# Tuning a nanobody against a DUF3168 domain-containing protein

The target is a DUF3168 domain-containing protein, possibly one domain of a longer chain. The nanobody's site spans one face of a helix and the strands and loops beside it, which it meets with CDR2 and CDR3.

Target sequence: MFEIKDNYLAAGDALTQLLEPLVMSQKLKKVYQANELSEVDERSQITPAAHVLYMGDMLADTAQGGNTSQIKQTWLVVLACRLSIHEGQAGELLVSLLNAIVGKFIAVDGQMLGPFVRVNSPIKPRFTKSHGYYPVAVSVQLRFKTS

Starting nanobody: DVQLVESGGGLVQAGGSLRVSCAASGRTSSIGAVGWFRQAPGKEREFVAAIFWITGNTYYADSVKGRFTISRDSAKNTVYLQMNSLKPEDTAVYYCAAGNRRSIGLFTDPENYNYWGQGTQVTVSS

Predicted complex (target, then binder):
């Protein structure tokens, strides 16, 4: 189990890096991280894009006199497509996105982080005049020890 | 902020080898990728090679593939570009660039790199 050292949100960087092959194959143009969906600048974003968002955590268990916690973090990965350009592509992009992250591990700072497990998204797809937003959600178990 | 300093440039004969270095300092924990770009007089800046910090994956322009090797010494926060079988066409100022680990874009696009070094001259004589 990955142990958090200096970055409680290291799983966001991990998810971002798991999506690297989709950018390199030009299925996605960009991967962003945001604190909340409202931070997405619809006009300036480069699409198709993925936005990686932290959705909080839950305590699973506490050990070692209460200073060590097993936590489950929930992360949202939102596919963003321009409706006028990406006609009919969102379904295939969602499959590619899910295949890149679900069940996957990645080494971060010498430790394996993962697996990312698919969970129900707390947010539904949304559409504006120009863009479609397709959220998927994953969880990951981590360990954190307070000093 | 990240500071990048290139070194190791110089004059070399065609067919020779040279290694340039990029030393990173400052908030180096925020680095997601390091790329090398080059610019010859009268030409546009072009992608040479990149290494991704977390995955260790490396990428090369077709013009240098098989001749150049990008590598990293994580203990020193230093990225190297080993250039072998040098040609006069490799003559350029070589720039090191770093991208933030919070995002990924196409590694060949300079706009996906947030920090740039001052450059080091490489001259390959025929």
């Amino acid at each position: 189990m990955f142990e958090i050292k200096d970055n409680y949100l290291a799983a966001g960087d991990a998810l971002t890096q798991l999506l690297e092959p989709l950018v390199m194959s030009q299925k996605l143009k960009k991967v962003y991280q945001a604190n909340e969906l409202s931070e997405v600048d619809e006009r300036s974003q480069i699409t198709p894009a993925a936005h990686v968002l932290y959705m909080g955590d839950m305590l699973a268990d506490t050990a070692q006199g209460g200073n060590t916690s097993q936590i489950k973090q929930t992360w949202l990965v939102v596919l963003a497509c321009r409706l006028s350009i990406h006609e009919g592509q969102a379904g295939e992009l969602l499959v590619s996105l899910l295949n890149a992250i679900v069940g996957k591990f990645i080494a971060v700072d010498g430790q394996m982080l993962g697996p990312f497990v698919r969970v129900n998204s707390p947010i539904k797809p949304r559409f504006t005049k120009s863009h479609g937003y397709y959220p998927v959600a994953v969880s990951v178990q981590l360990r954190f020890k307070t000093s | 902020d990240v500071q990048l300093v290139e070194s190791g440039g110089g004059l070399v004969q065609a067919g020779g080898s040279l290694r340039v270095s990029c030393a990173a300092s400052g908030r180096t924990s925020s680095i997601g990728a390091v790329g090398w770009f080059r610019q010859a007089p009268g030409k546009e800046r072009e992608f040479v090679a990149a290494i991704f910090w977390i995955t260790g994956n490396t990428y090369y322009a077709d013009s240098v593939k098989g001749r150049f090797t990008i590598s990293r010494d994580s203990a020193k926060n230093t990225v190297y570009l080993q250039m072998n079988s040098l040609k006069p066409e490799d003559t350029a100022v070589y720039y090191c660039a770093a991208g933030n680990r919070r995002s990924i874009g196409l590694f060949t696009d300079p706009e996906n790199y947030n920090y740039w070094g001052q450059g080091t001259q490489v001259t390959v004589s025929s």

The structures and binding effects described here are model predictions, and experiments might show something different. Residues are numbered sequentially along each chain, with no antibody scheme. Each variant is compared with the parent sequence, the best design up to that point.

## Variant 1

In the binder, Tyr59→Phe is paired with Ser103→Thr. Tyr59 hydrogen-bonds to target Glu20 and rests against Met24, while Ser103 only grazes the target. Computed binding goes down.

Thr103 now meets target Tyr32, but Phe59 loses both of the tyrosine's interactions, and binder Thr55 also gives up its hydrogen bond to Glu20. Leaving that carboxylate short of donors is the likely cost, though the two swaps cannot be separated.

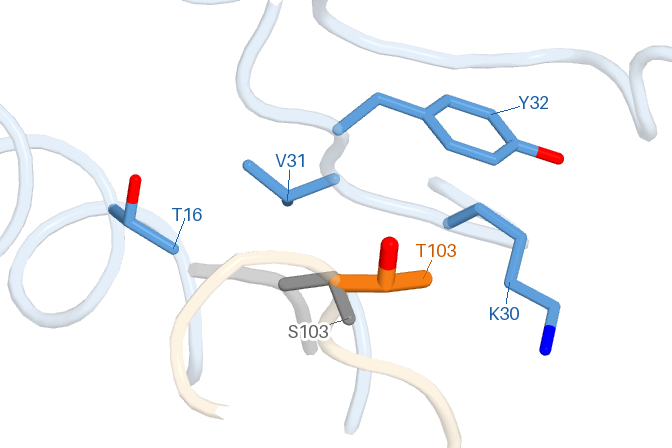
Binder Ser103→Thr, with the old side chain in gray, the new one in orange, and target Thr16, Lys30, Val31 and Tyr32 in blue. Only one of the repeated predictions is pictured each time, with dashes for its possible hydrogen bonds; the description keeps to bonds found in a majority of the models.

## Variant 2

Both swaps, Phe52→Glu and Thr55→Ser, lie in CDR2. Phe52 covers target Glu20 and Met24, and Thr55 hydrogen-bonds to Glu20. The pair is predicted to impair binding.

Glu52 puts a negative charge beside target Glu20, and neither Ser55 nor binder Asn57 holds a hydrogen bond to it. Repulsion plausibly disrupts this polar cluster.

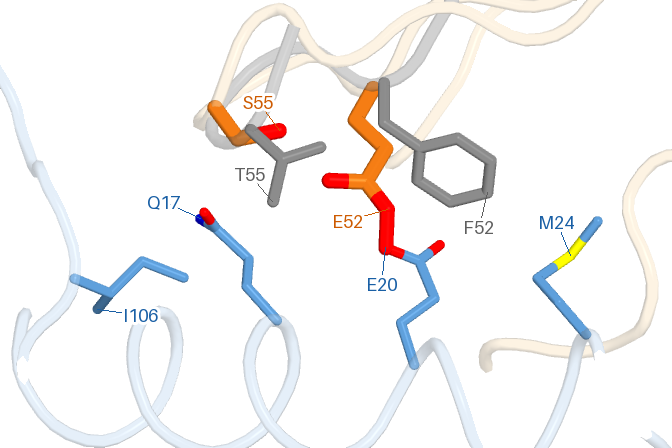
Binder Phe52→Glu and Thr55→Ser with target Gln17, Glu20, Met24 and Ile106.

## Variant 3

CDR3 takes Ile104→Val and Gly105→Gln. Ile104 sits against target Thr16, Gln17, Glu20 and Val23 and pairs its backbone with Val31, whereas Gly105 makes little contact. Computed binding goes up, and both swaps enter the parent sequence.

Val104 keeps those contacts and also nestles against target Val31. Gln105 lies along target Lys30 and hydrogen-bonds to it in place of binder Asn112, while binder Leu106 replaces Phe107 against target Met24. Either a snugger fit or the new polar contact could explain the gain.

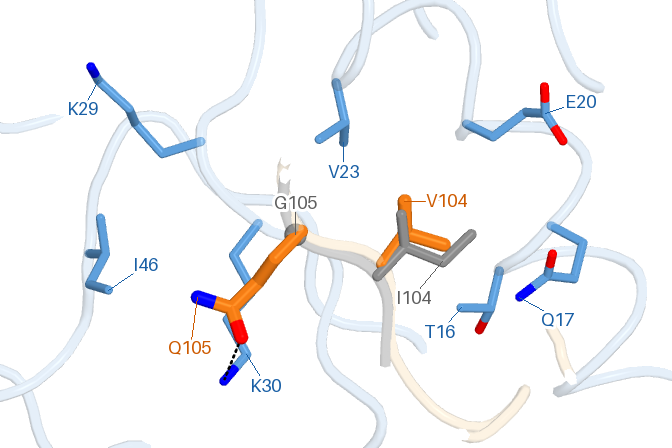
Binder Ile104→Val and Gly105→Gln among target residues including Thr16, Gln17, Glu20, Val23 and Lys30.

## Variant 4

Gly32→Phe in CDR1 comes with Ile54→Phe in CDR2. Gly32 just brushes target Gln17, and Ile54 leans on target Gln17 and Ile106. This variant is far less likely to bind, by the model.

The nanobody cannot be placed reliably on the target, so there are no contacts to show which ring is responsible.

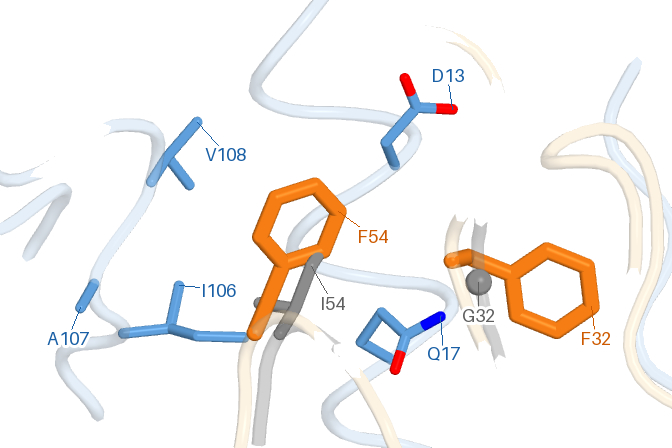
Binder Gly32→Phe and Ile54→Phe with target Asp13, Gln17, Ile106 and Val108.

## Variant 5

Binder Gly32→Phe now stands alone, replacing the glycine at the edge of target Gln17. Computed binding drops sharply.

The ring reaches target Asp13, Thr16 and Gln17, but CDR3 loses polar contacts: Arg101's backbone hydrogen bond to target Gln17, its salt bridge to Asp109, and one of Arg102's hydrogen bonds to target Gln33. The added bulk seems to displace better interactions than it makes.

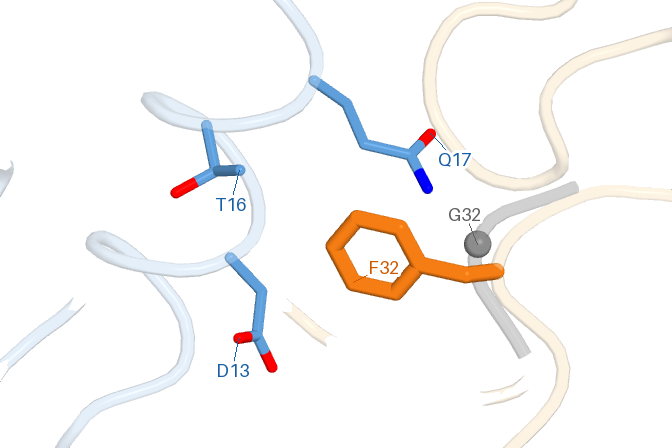
Binder Gly32→Phe beside target Asp13, Thr16 and Gln17.

## Variant 6

The binder receives Gly32→Ala and, in CDR3, Thr108→Asn. The old residues only skim target Gln17 and Met24, respectively. Together the swaps are predicted to impair binding severely.

No dependable complex emerges to explain this. Position 32 may need glycine's small size or backbone freedom, but Asn108 could also contribute.

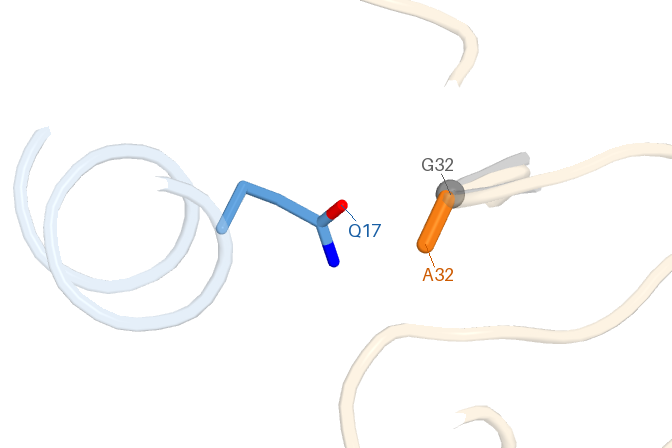
Binder Gly32→Ala near target Gln17, with the variant laid onto the parent sequence's pose.

## Variant 7

Phe52→Met and Ile54→Thr change two hydrophobic CDR2 residues, the first lying on target Glu20 and Met24, the second on target Gln17 and Ile106. By the model, the result is much less likely to bind.

Its placement is too uncertain for contacts to be read. Trading a rigid ring for a flexible chain while making position 54 polar may leave the loop without a firm packing surface.

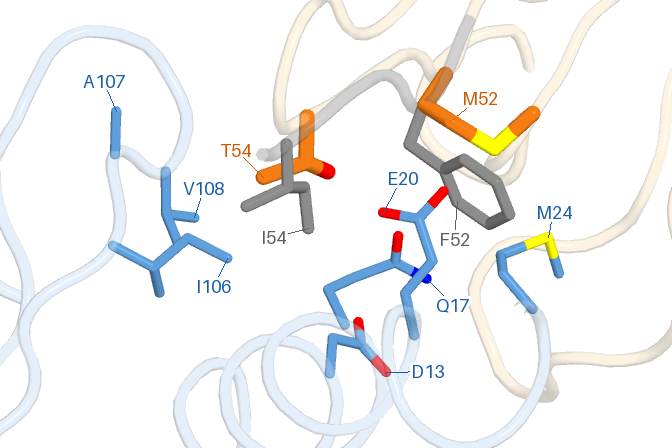
Binder Phe52→Met and Ile54→Thr with target Gln17, Glu20, Met24 and Ile106.

## Variant 8

Binder Phe52→Leu is combined with Leu106→Ile in CDR3. Both old side chains touch target Met24, and Phe52 also touches Glu20. Computed binding falls steeply.

Leu52 retains only Glu20, and the binder's new Ile106 hardly reaches Met24. Binder Phe107 returns to the methionine, apparently without making up the loss. Shape probably matters here as well as hydrophobicity.

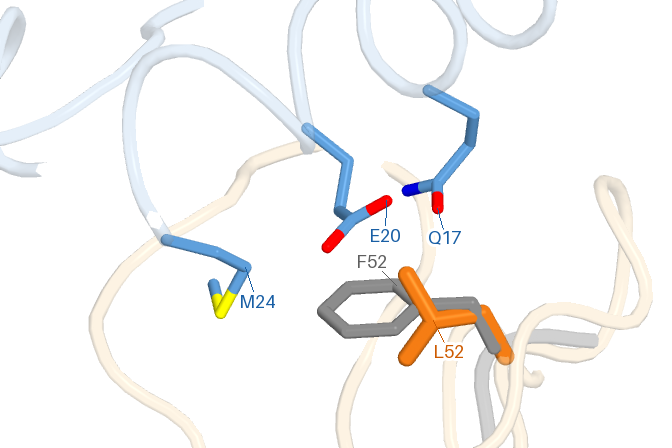
Binder Phe52→Leu with target Gln17, Glu20 and Met24.

## Variant 9

The single swap is Arg102→Tyr in CDR3. The arginine lies against target Gln33 and holds it with both backbone and side-chain hydrogen bonds. The swap is predicted to impair binding.

Tyr102 makes only a backbone pairing with Gln33, and neighboring Arg101 loses its bonds to target Gln17 and Asp109. A stiff ring seems a poor substitute for a long, flexible donor.

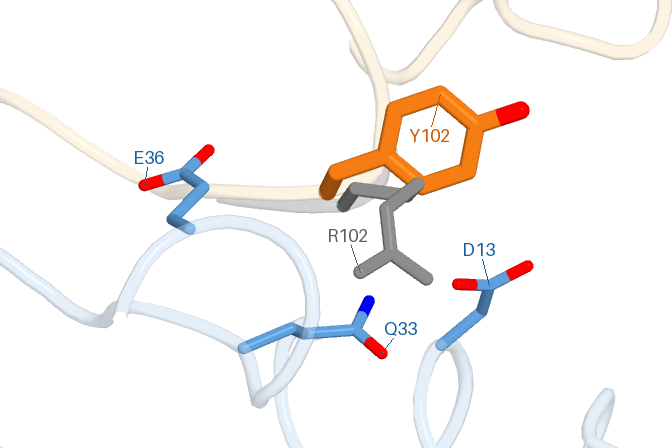
Binder Arg102→Tyr with target Asp13, Gln33 and Glu36.

## Variant 10

Here the binder carries Gly32→Ser and Leu106→Ala. Gly32 is barely within reach of target Gln17, while Leu106 presses on target Met24. The model makes this variant far less likely to bind.

Ser32 adds no real contact, and Ala106 is too short to cover Met24. The loss could reflect that missing packing, a need for glycine at 32, or both.

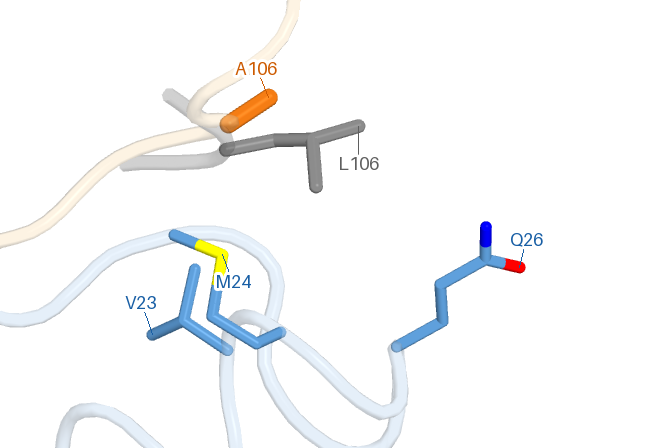
Binder Leu106→Ala near target Val23, Met24 and Gln26.

## Variant 11

Binder Ile54→Phe is made by itself, at the CDR2 position touching target Gln17 and Ile106. It is predicted to improve binding and joins the parent sequence.

Phe54 keeps both contacts and extends to target Asp13 and Val108, and binder Phe107 regains target Met24. The larger side chain probably covers more of the partly hydrophobic patch between helix and strand. Together with variant 5, this points to Gly32→Phe as the trouble in variant 4.

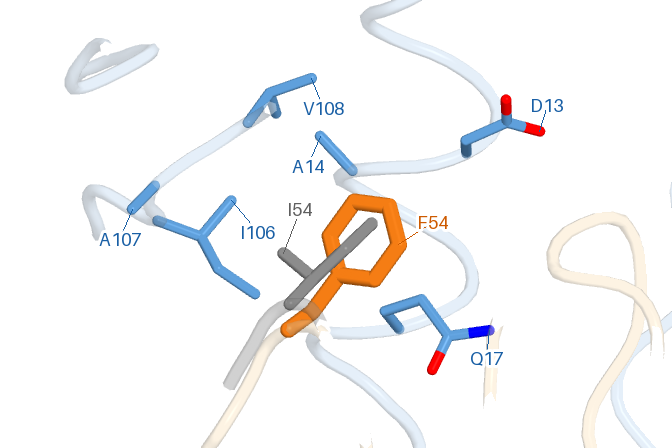
Binder Ile54→Phe with target Asp13, Gln17, Ile106 and Val108.

## Variant 12

Arg101→Asn and Arg102→Tyr replace adjacent CDR3 arginines. Arg101 touches target Asp13, makes a backbone hydrogen bond to Gln17 and forms a salt bridge with Asp109, while Arg102 holds target Gln33. Computed binding goes down by a wide margin.

Both replacements make only glancing contact, and hydrogen bonds from binder Thr55 to target Glu20 and from binder Gln105 to target Lys30 disappear. The arginines' reach and positive charge likely suit this acidic edge of the site.

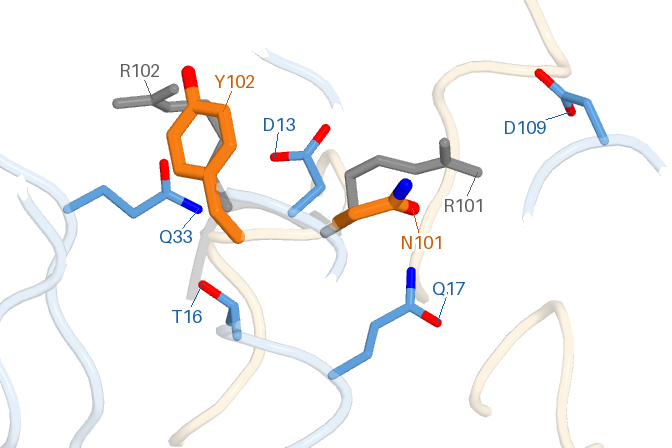
Binder Arg101→Asn and Arg102→Tyr with target Asp13, Gln17, Gln33 and Asp109.

## Variant 13

Phe54→Leu in CDR2 accompanies Ser103→Tyr in CDR3. Phe54 spans target Asp13, Gln17, Ile106 and Val108, and Ser103 scarcely engages the target. This variant is more likely to bind, by the model, and becomes the parent sequence.

Leu54 keeps just Gln17 and Ile106, but Tyr103 lies against target Lys30 and makes a backbone hydrogen bond to Gln17. Binder Leu106 also picks up target Gln26. Gains around the tyrosine may outweigh the smaller footprint at 54, although neither swap is tested alone.

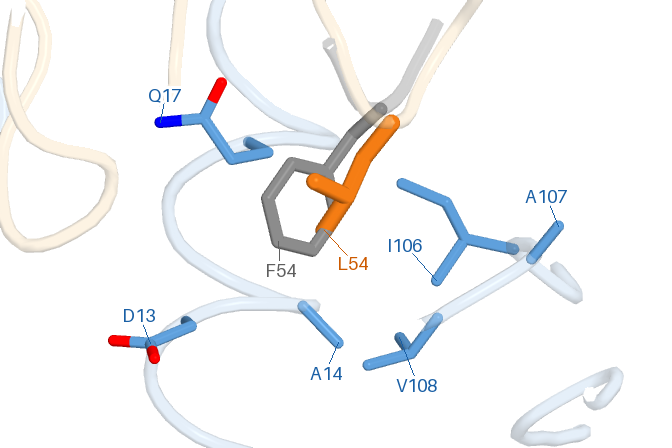
Binder Phe54→Leu with target Asp13, Gln17, Ile106 and Val108.

## Variant 14

Asn57→Tyr changes one of the CDR2 residues hydrogen-bonded to target Glu20. It is predicted to impair binding greatly.

Tyr57 rests on target Glu20 and Pro21 without that hydrogen bond, and binder Leu106 slips off target Gln26. The short amide apparently places a donor where the longer phenol cannot.

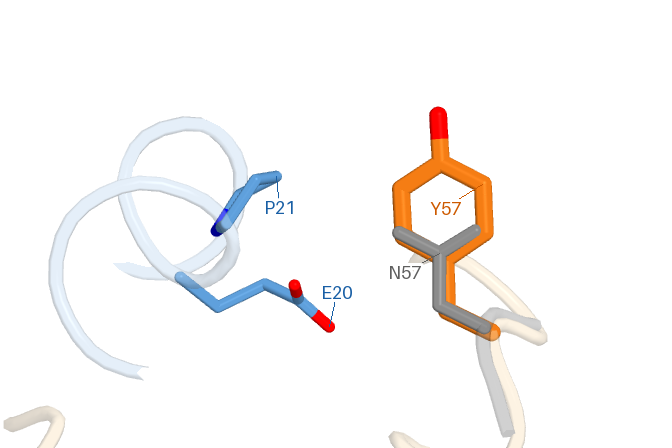
Binder Asn57→Tyr beside target Glu20 and Pro21.

## Variant 15

Binder Arg102→Tyr returns, now next to Tyr103, replacing an arginine that still lies against target Gln33 and bonds to it twice. Computed binding goes down sharply.

Again only a backbone pairing with Gln33 remains, and Tyr103 loses its backbone hydrogen bond to target Gln17. As in variant 9, the swap seems to unsettle its neighbors in the loop.

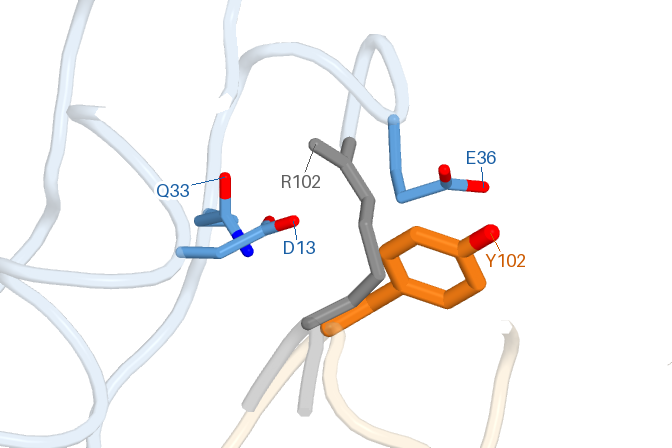
Binder Arg102→Tyr alongside target Asp13, Gln33 and Glu36.

## The final design and what the target wants

The best design is variant 13, which differs from the start by Ile54→Leu, Ser103→Tyr, Ile104→Val and Gly105→Gln. By the model, it is far more likely to bind than the starting nanobody, and its interface is predicted with confidence.

Final sequence: DVQLVESGGGLVQAGGSLRVSCAASGRTSSIGAVGWFRQAPGKEREFVAAIFWLTGNTYYADSVKGRFTISRDSAKNTVYLQMNSLKPEDTAVYYCAAGNRRYVQLFTDPENYNYWGQGTQVTVSS

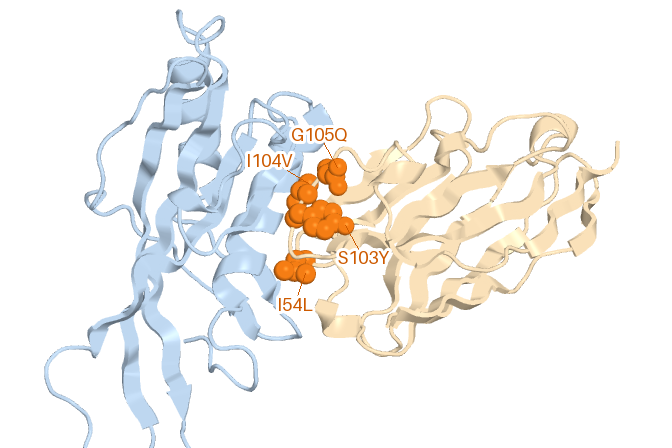
The final complex, with the target in pale blue, the binder in pale orange and side chains that differ from the start as orange spheres.

In CDR2, the predictions favor hydrogen-bond donors around target Glu20, supplied by binder Thr55, Asn57 and Tyr59. They also favor hydrophobic cover for target Met24 from binder Phe52, Tyr59 and CDR3's Leu106. Binder position 54 suits a sizable hydrophobic side chain facing target Gln17 and Ile106.

In CDR3, they favor Arg101 reaching target Asp109 and Arg102 holding target Gln33. Binder Val104 fits compactly against the helix and pairs its backbone with target Val31, flanked by the longer Tyr103 and Gln105 on target Lys30. These three arrive in paired swaps, so their individual worth is uncertain.

The predictions argue against putting negative charge beside target Glu20, removing its donors, trimming the packing around Met24 or replacing the two CDR3 arginines. They also favor keeping binder Gly32: every variant that replaces it has much lower computed binding, though only phenylalanine is tested alone. Added bulk tends to be favored where it leaves the polar network intact.